Nanobody variants against an SMI1/KNR4 family protein

A histidine sits on a strand of the target, an SMI1/KNR4 family protein, offering a ring that can make both polar and nonpolar contacts. Around it, acidic side chains mingle with hydrophobic ones.

Target sequence: MDRTIDLDQAAATIAERLPRWQALGLVAQPLTWRDEAAAWPRPLLTERSSVHDPDSVGLVLTGPNDTELHVVLFRGGWADIDFCADFDWGDYGSLPTPCLTSAAEFPDHLDRWVRRVWPSTA

Starting nanobody: EVQLVESGGRLVRTGGSLRLSCAASGSTFSINVMGWFRQAPGKEREVVALIFDSVERAWHADFVKGRFTISRDNAKNTVYLQMNSLKPEDTAVYYCAALDSGSADYYWGQGTQVTVSS

Folding the sequences together gives this model.
């Protein structure tokens, strides 16, 4: 119910990792945001300055051979995590949502999700 | 529990078009990923296209890029597969699938037959 996650801190965690991800051949799309103040259905926005009351921050990270990781972290501490590690049938899906109490917990979760799709990036 | 019902499969000629529909019902609260798979006789089931609601992103297999388009009705838990420039090798049973968030379980529809004649 109450908002507990500083999504700007989570975005900074992502930004700190971009150079390493790029060096490993991964590509991050511009971060996306949902604005709690927007009318339903809330659009995905790419300009943080256009977001009045952030409700979520989203990452799309792509790699070789059509691999992808999608992470949307919500202010309430849960996340939607989807991935495709092998485009051939079988190694894609969703990962369990965490129950974060602060943005300080996000880096360890993010690193585990990235390693799930690209094990040599740990 | 989620129920998926496909419709729209039929016989079409090479070069033709067809639109498949999949309606999801039941406990759909945590369904972020839906998609289309196909299985031709004597072959393994293969992913055709996926749609990821939380990031508003569609993903298509290389063998259908430019020809097939997955989309979702924002007002309903219904996904579509628009199939253009159909070829005989597209002949298969097409299955709708949904993946529960945080689960390894897939929900499958009954399948709809698409047959593309020369």

That histidine is target H70. Numbering runs sequentially along each chain and follows no antibody scheme. All structures and binding effects here are computed rather than measured. Each mutant is made from the incumbent, the best binder so far, and compared with it.

The first mutant changes D to I at position 100, in CDR3, where the aspartate makes no stable target contact. Predicted affinity falls sharply, and the binder cannot be reliably placed. The contacts do not explain this, though the aspartate may support the loop's shape.

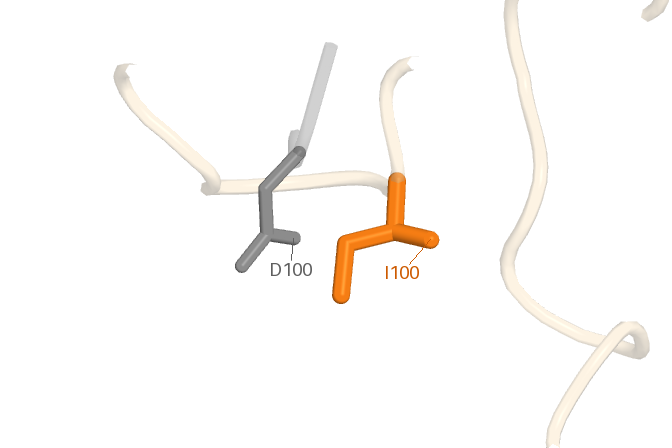
D to I at position 100, with the old side chain gray and the new orange; target residues, blue elsewhere, are too distant to appear. Here and below, any dashes link polar atoms that lie close in one sampled model; the text counts only contacts that most of the models share.

The next changes L to Q at position 50 and E to I at position 56, both in CDR2. The leucine grazes target Y92, and the glutamate rests against target L44. The modelled interaction gets much weaker, leaving no trustworthy structure. Either replacement could be responsible, since each reverses its position's polarity.

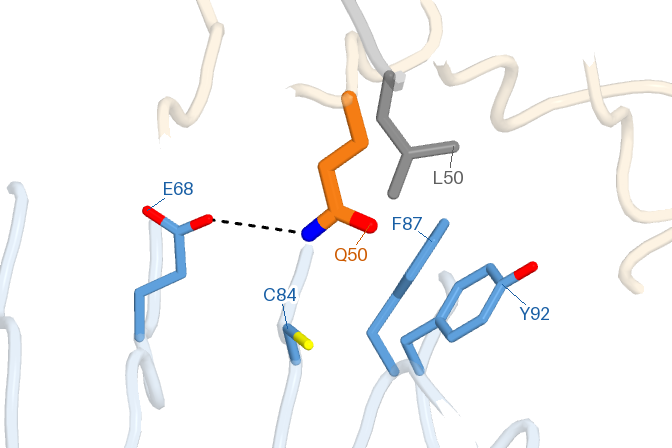
L to Q at position 50, with target E68, C84, F87 and Y92.

Also in CDR2, V to T at position 55 alters a residue lying against target V60 and H70. The mutant underperforms badly in silico, and its placement is uncertain. Threonine has nearly valine's shape, so the likely cost is burying a hydroxyl where a methyl group sat.

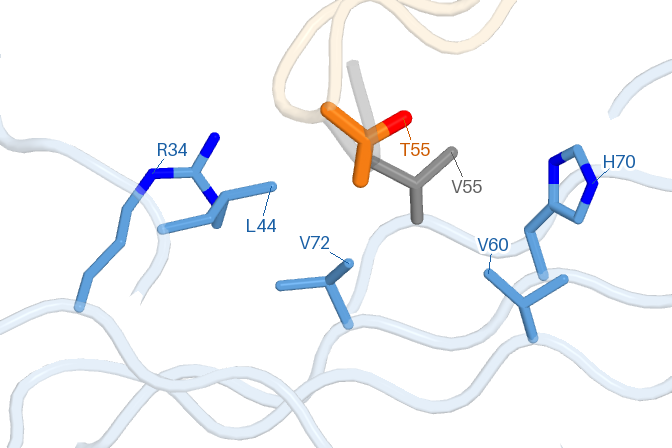
V to T at position 55, overlaid on the incumbent's pose, with target V60, H70 and V72.

Another CDR2 mutant combines D to I at position 53 with S to L at position 54. The aspartate brushes target R34, while the serine hydrogen-bonds to target D80 and, through its backbone, to R34. Predicted affinity falls. The isoleucine still only skims R34, and the leucine keeps the backbone bond and lies against target V72, F74 and D80. Binder E56 gains a salt bridge to R34. Losing the aspartate's charge or the serine's hydroxyl may outweigh these gains.

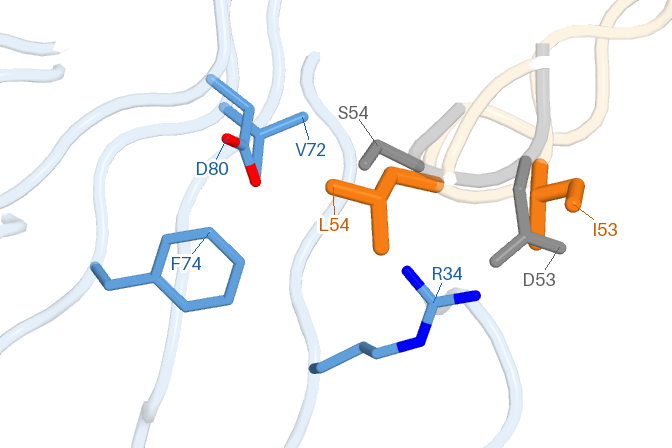
D to I at position 53 and S to L at position 54, with target R34, V72, F74 and D80.

Next, V to T at position 55 accompanies E to G at position 56. The valine touches target V60 and H70, and the glutamate target L44. The pair is predicted to be strongly deleterious, with no dependable binding geometry. Threonine alone has a similar effect, so glycine's share is unknown.

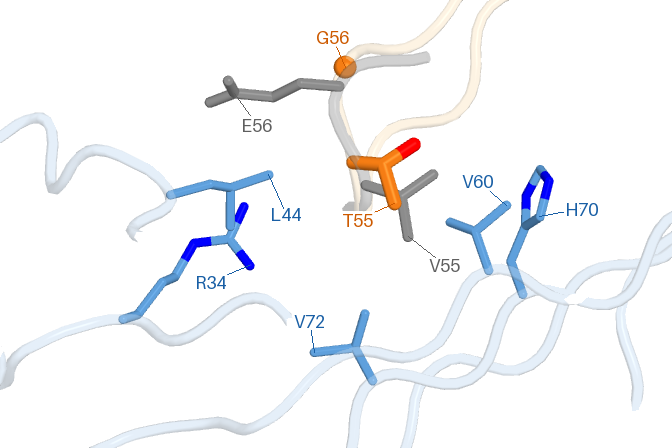
V to T at position 55 and E to G at position 56, overlaid on the incumbent's pose, with target L44, V60 and H70.

In CDR3, L to R at position 99 replaces a side chain resting on target G93 and S94. Predicted affinity rises greatly, and this mutant becomes the incumbent. The arginine forms a salt bridge with target D82, suggesting that a positive charge suits this acidic strand. The interface also shifts: binder D53 pairs with target R34 and the backbone of binder G102 bonds to target D80, while binder S54 loses its hydrogen bonds and binder F37 leaves target Y92.

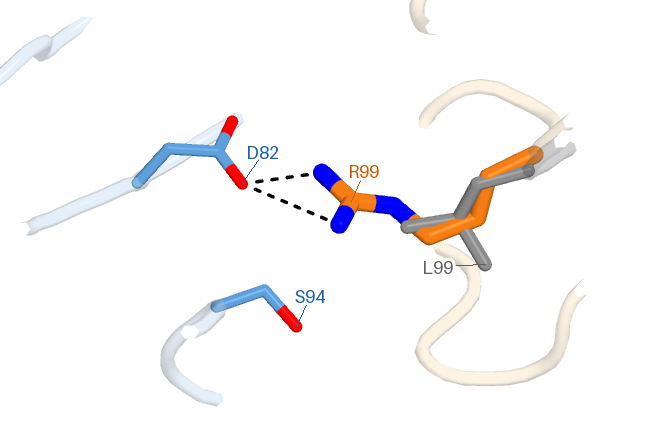
L to R at position 99, with the old binder overlaid on the new pose, beside target D82 and S94.

With R99 carried forward, the next mutant changes F to Y at position 52 and W to P at position 59, both in CDR2. The phenylalanine contacts target H70 and D82. The tryptophan now hydrogen-bonds to target E68 and covers target H70, D82, F83 and C84. The modelled interaction gets far weaker, and no reliable complex emerges. Proline removes a broad ring and constrains the backbone, but tyrosine may also contribute.

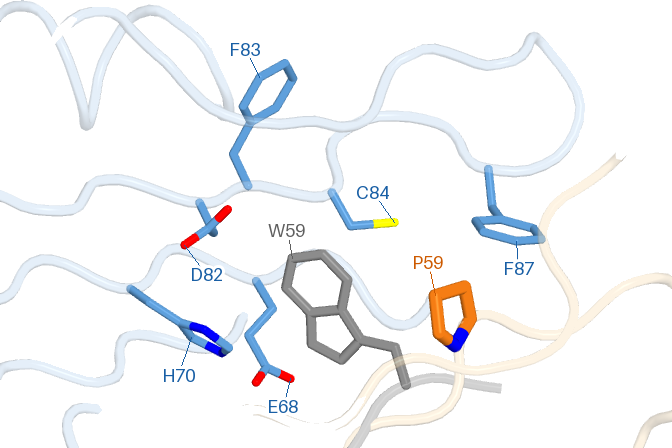
W to P at position 59, overlaid on the incumbent's pose, with target E68, H70, C84 and F87.

S to L at position 54 is then paired with A to N at position 104, in CDR3. The serine now touches target V72, and the alanine just reaches target S94. This mutant outperforms the incumbent in silico and takes its place. The leucine lies against target F74 and D80 and restores the backbone bond to target R34. The asparagine rests on S94 and hydrogen-bonds to its backbone. Binder L50 settles onto target Y92, while the links from binder D53 and G102 disappear. Nonpolar packing and the new hydrogen bonds may both help. Leucine's different showing earlier suggests that the accompanying residues matter.

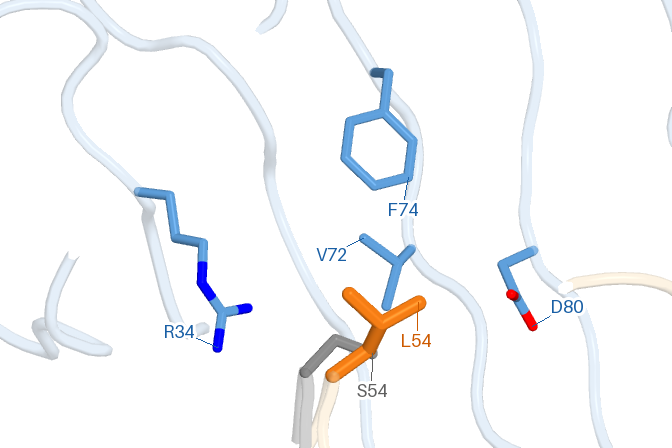
S to L at position 54, with target R34, V72, F74 and D80.

The incumbent now carries L54, R99 and N104. L to E at position 54 exchanges the side chain that meets target F74 and D80. Predicted affinity falls steeply, and the binder's position becomes uncertain. A carboxylate probably suits neither the nonpolar ring nor the nearby aspartate.

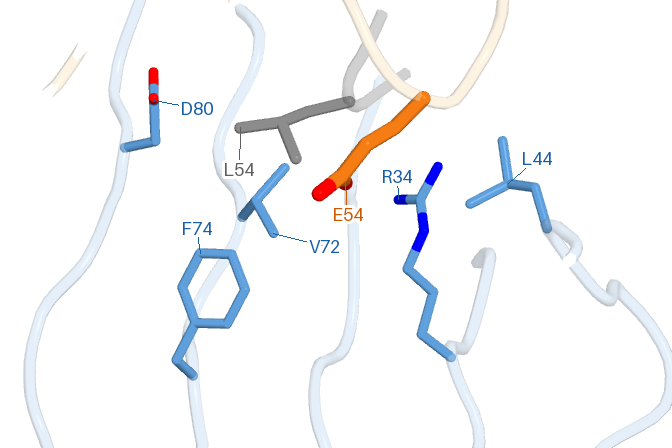
L to E at position 54, overlaid on the incumbent's pose, with target R34, F74 and D80.

L to K at position 54 comes with E to D at position 56, altering the same leucine and the glutamate beside target L44. Together they are predicted to be highly deleterious, and their contacts cannot be assigned. Lysine's charge may be costly near target F74 despite the neighboring acid, or the shorter aspartate may miss L44.

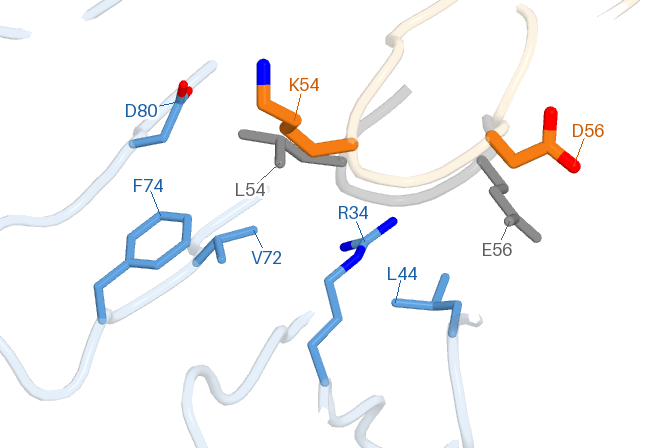
L to K at position 54 and E to D at position 56, overlaid on the incumbent's pose, with target L44, F74 and D80.

In CDR3, G to E at position 102 adds a side chain where glycine lightly touches target D80, S94 and T97. The modelled interaction weakens greatly, without a convincing bound arrangement. Crowding, repulsion from D80 and lost backbone freedom are all plausible causes.

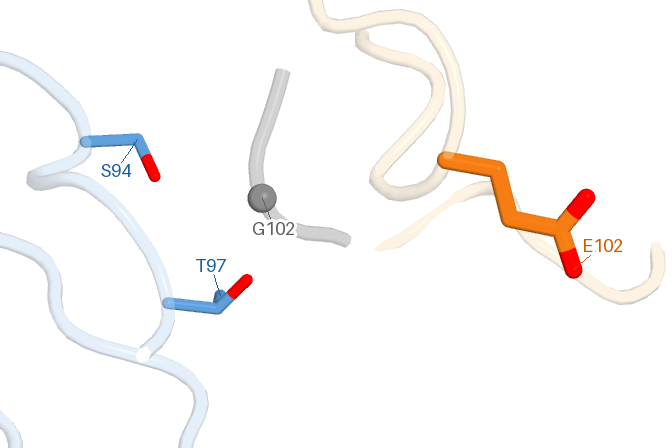
G to E at position 102, overlaid on the incumbent's pose, with target S94 and T97.

In CDR1, N to Y at position 32 replaces a residue that now only grazes target D80 and D82. The mutant underperforms by a wide margin in silico and cannot be placed with confidence. Such faint contacts explain little, although the ring may be too bulky.

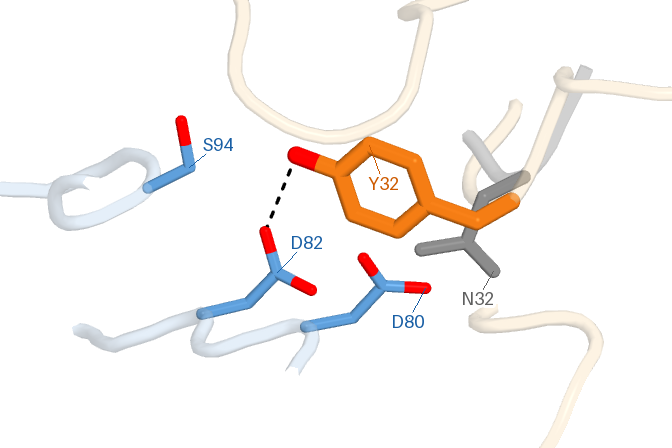
N to Y at position 32, with target D80, D82 and S94.

Back in CDR2, L to D at position 54 joins R to T at position 57. The leucine meets target F74 and D80, while the arginine lies along target V60 and H70 and forms a salt bridge with target E68. Predicted affinity drops heavily, leaving the geometry unresolved. Aspartate probably shares glutamate's drawbacks at position 54, and threonine cannot supply the salt bridge.

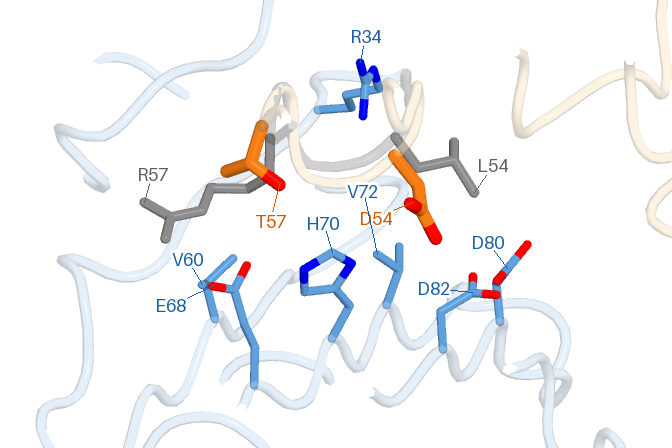
L to D at position 54 and R to T at position 57, overlaid on the incumbent's pose, with target V60, E68, H70 and D80.

Another mutant changes F to N at position 52 and R to L at position 57. Both old residues touch target H70, with the phenylalanine also reaching target D82 and the arginine target V60 and E68. The modelled interaction gets much weaker, and no credible pose results. Losing the ring, the charge pair or both could account for this.

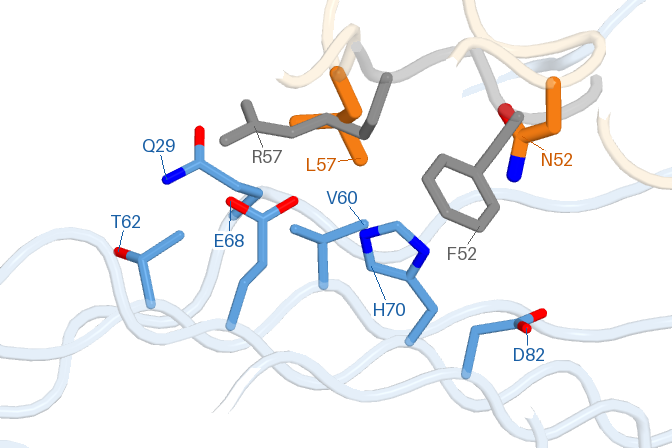
F to N at position 52 and R to L at position 57, overlaid on the incumbent's pose, with target V60, E68, H70 and D82.

L to A at position 54 shortens the side chain beside target F74 and D80. The replacement is predicted to be strongly deleterious. Alanine touches target V72 instead, while binder W59 loses its packing against target D82, and binder N104 against target S94. Leucine's reach may help seat the wider interface, although size is probably not everything, since an earlier incumbent manages with serine.

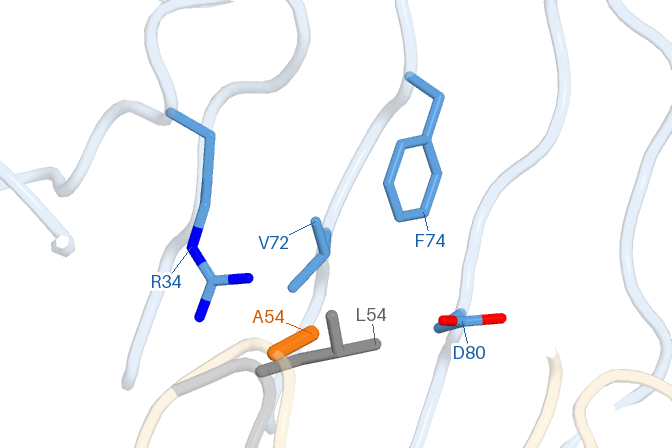
L to A at position 54, with target R34, V72, F74 and D80.

V to Y at position 55 is combined with W to Q at position 59. The valine sits against target V60 and H70, and the tryptophan spans target E68, H70, D82, F83, C84 and F87. In silico, the mutant greatly underperforms, with no dependable contacts to inspect. Tyrosine may overfill the valine's space, and glutamine probably cannot cover the tryptophan's.

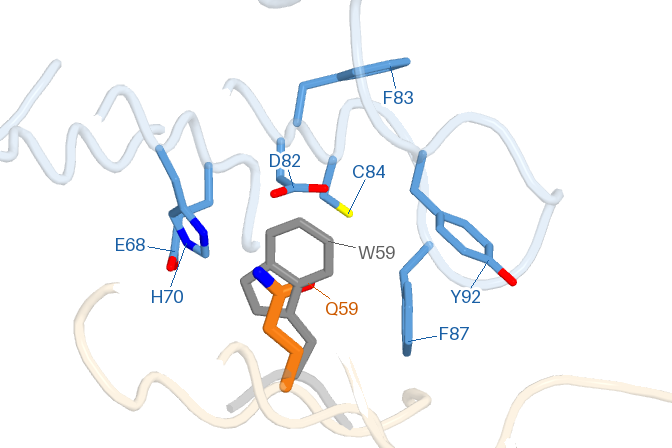
W to Q at position 59, overlaid on the incumbent's pose, with target E68, H70, C84 and F87.

F to Y at position 52, now alone, adds a hydroxyl to the ring touching target H70 and D82. Predicted affinity falls sharply, and the binding geometry is again uncertain. The hydroxyl may lack room or a hydrogen-bond partner. The earlier loss with tyrosine and proline together therefore cannot be assigned to proline alone.

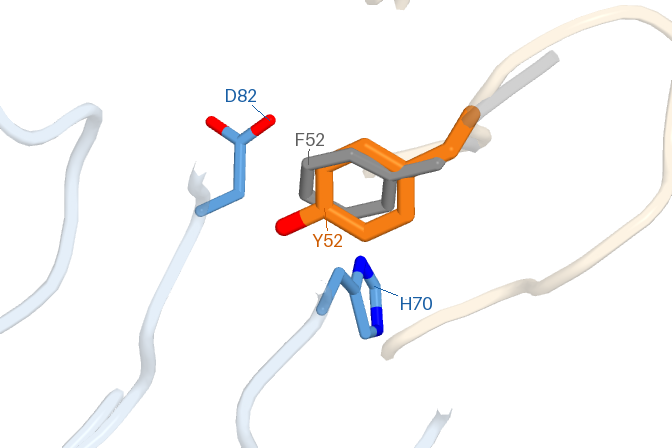
F to Y at position 52, overlaid on the incumbent's pose, with target H70 and D82.

The best design overall carries S to L at position 54, L to R at position 99 and A to N at position 104. It far outperforms the start in silico, and its interface is predicted with confidence.

Final nanobody: EVQLVESGGRLVRTGGSLRLSCAASGSTFSINVMGWFRQAPGKEREVVALIFDLVERAWHADFVKGRFTISRDNAKNTVYLQMNSLKPEDTAVYYCAARDSGSNDYYWGQGTQVTVSS

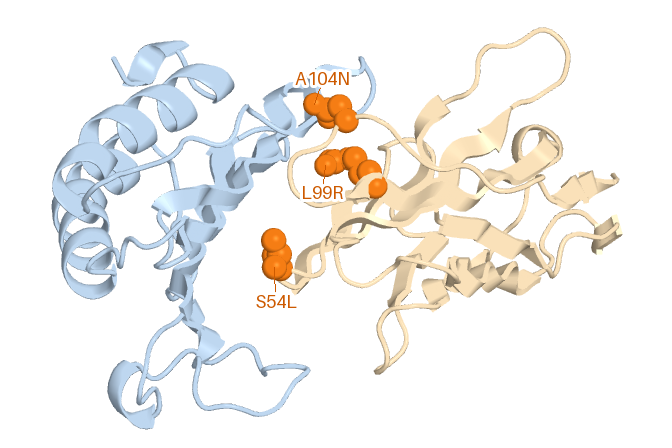
The final complex, with the target pale blue, the binder pale orange and side chains differing from the start as orange spheres.

The predictions favor a binder whose CDR2 covers the strands around target H70. This calls for phenylalanine at binder position 52, a nonpolar side chain of leucine's reach at 54 and a compact nonpolar one at 55. Binder R57 and W59 combine packing with polar bonds to target E68, though neither is varied alone, and binder V47 and L50 cover target F87 and Y92.

In CDR3, the clearest predicted gain comes from arginine at position 99, opposite target D82. Asparagine at 104 offers a hydrogen bond to target S94, but its benefit is not isolated. The predictions disfavor an added hydroxyl at binder position 52 or 55, glutamate at 54 or 102, alanine at 54 and a bulky ring at 32. They also favor keeping binder D100 and G102, even though these make little contact with the target.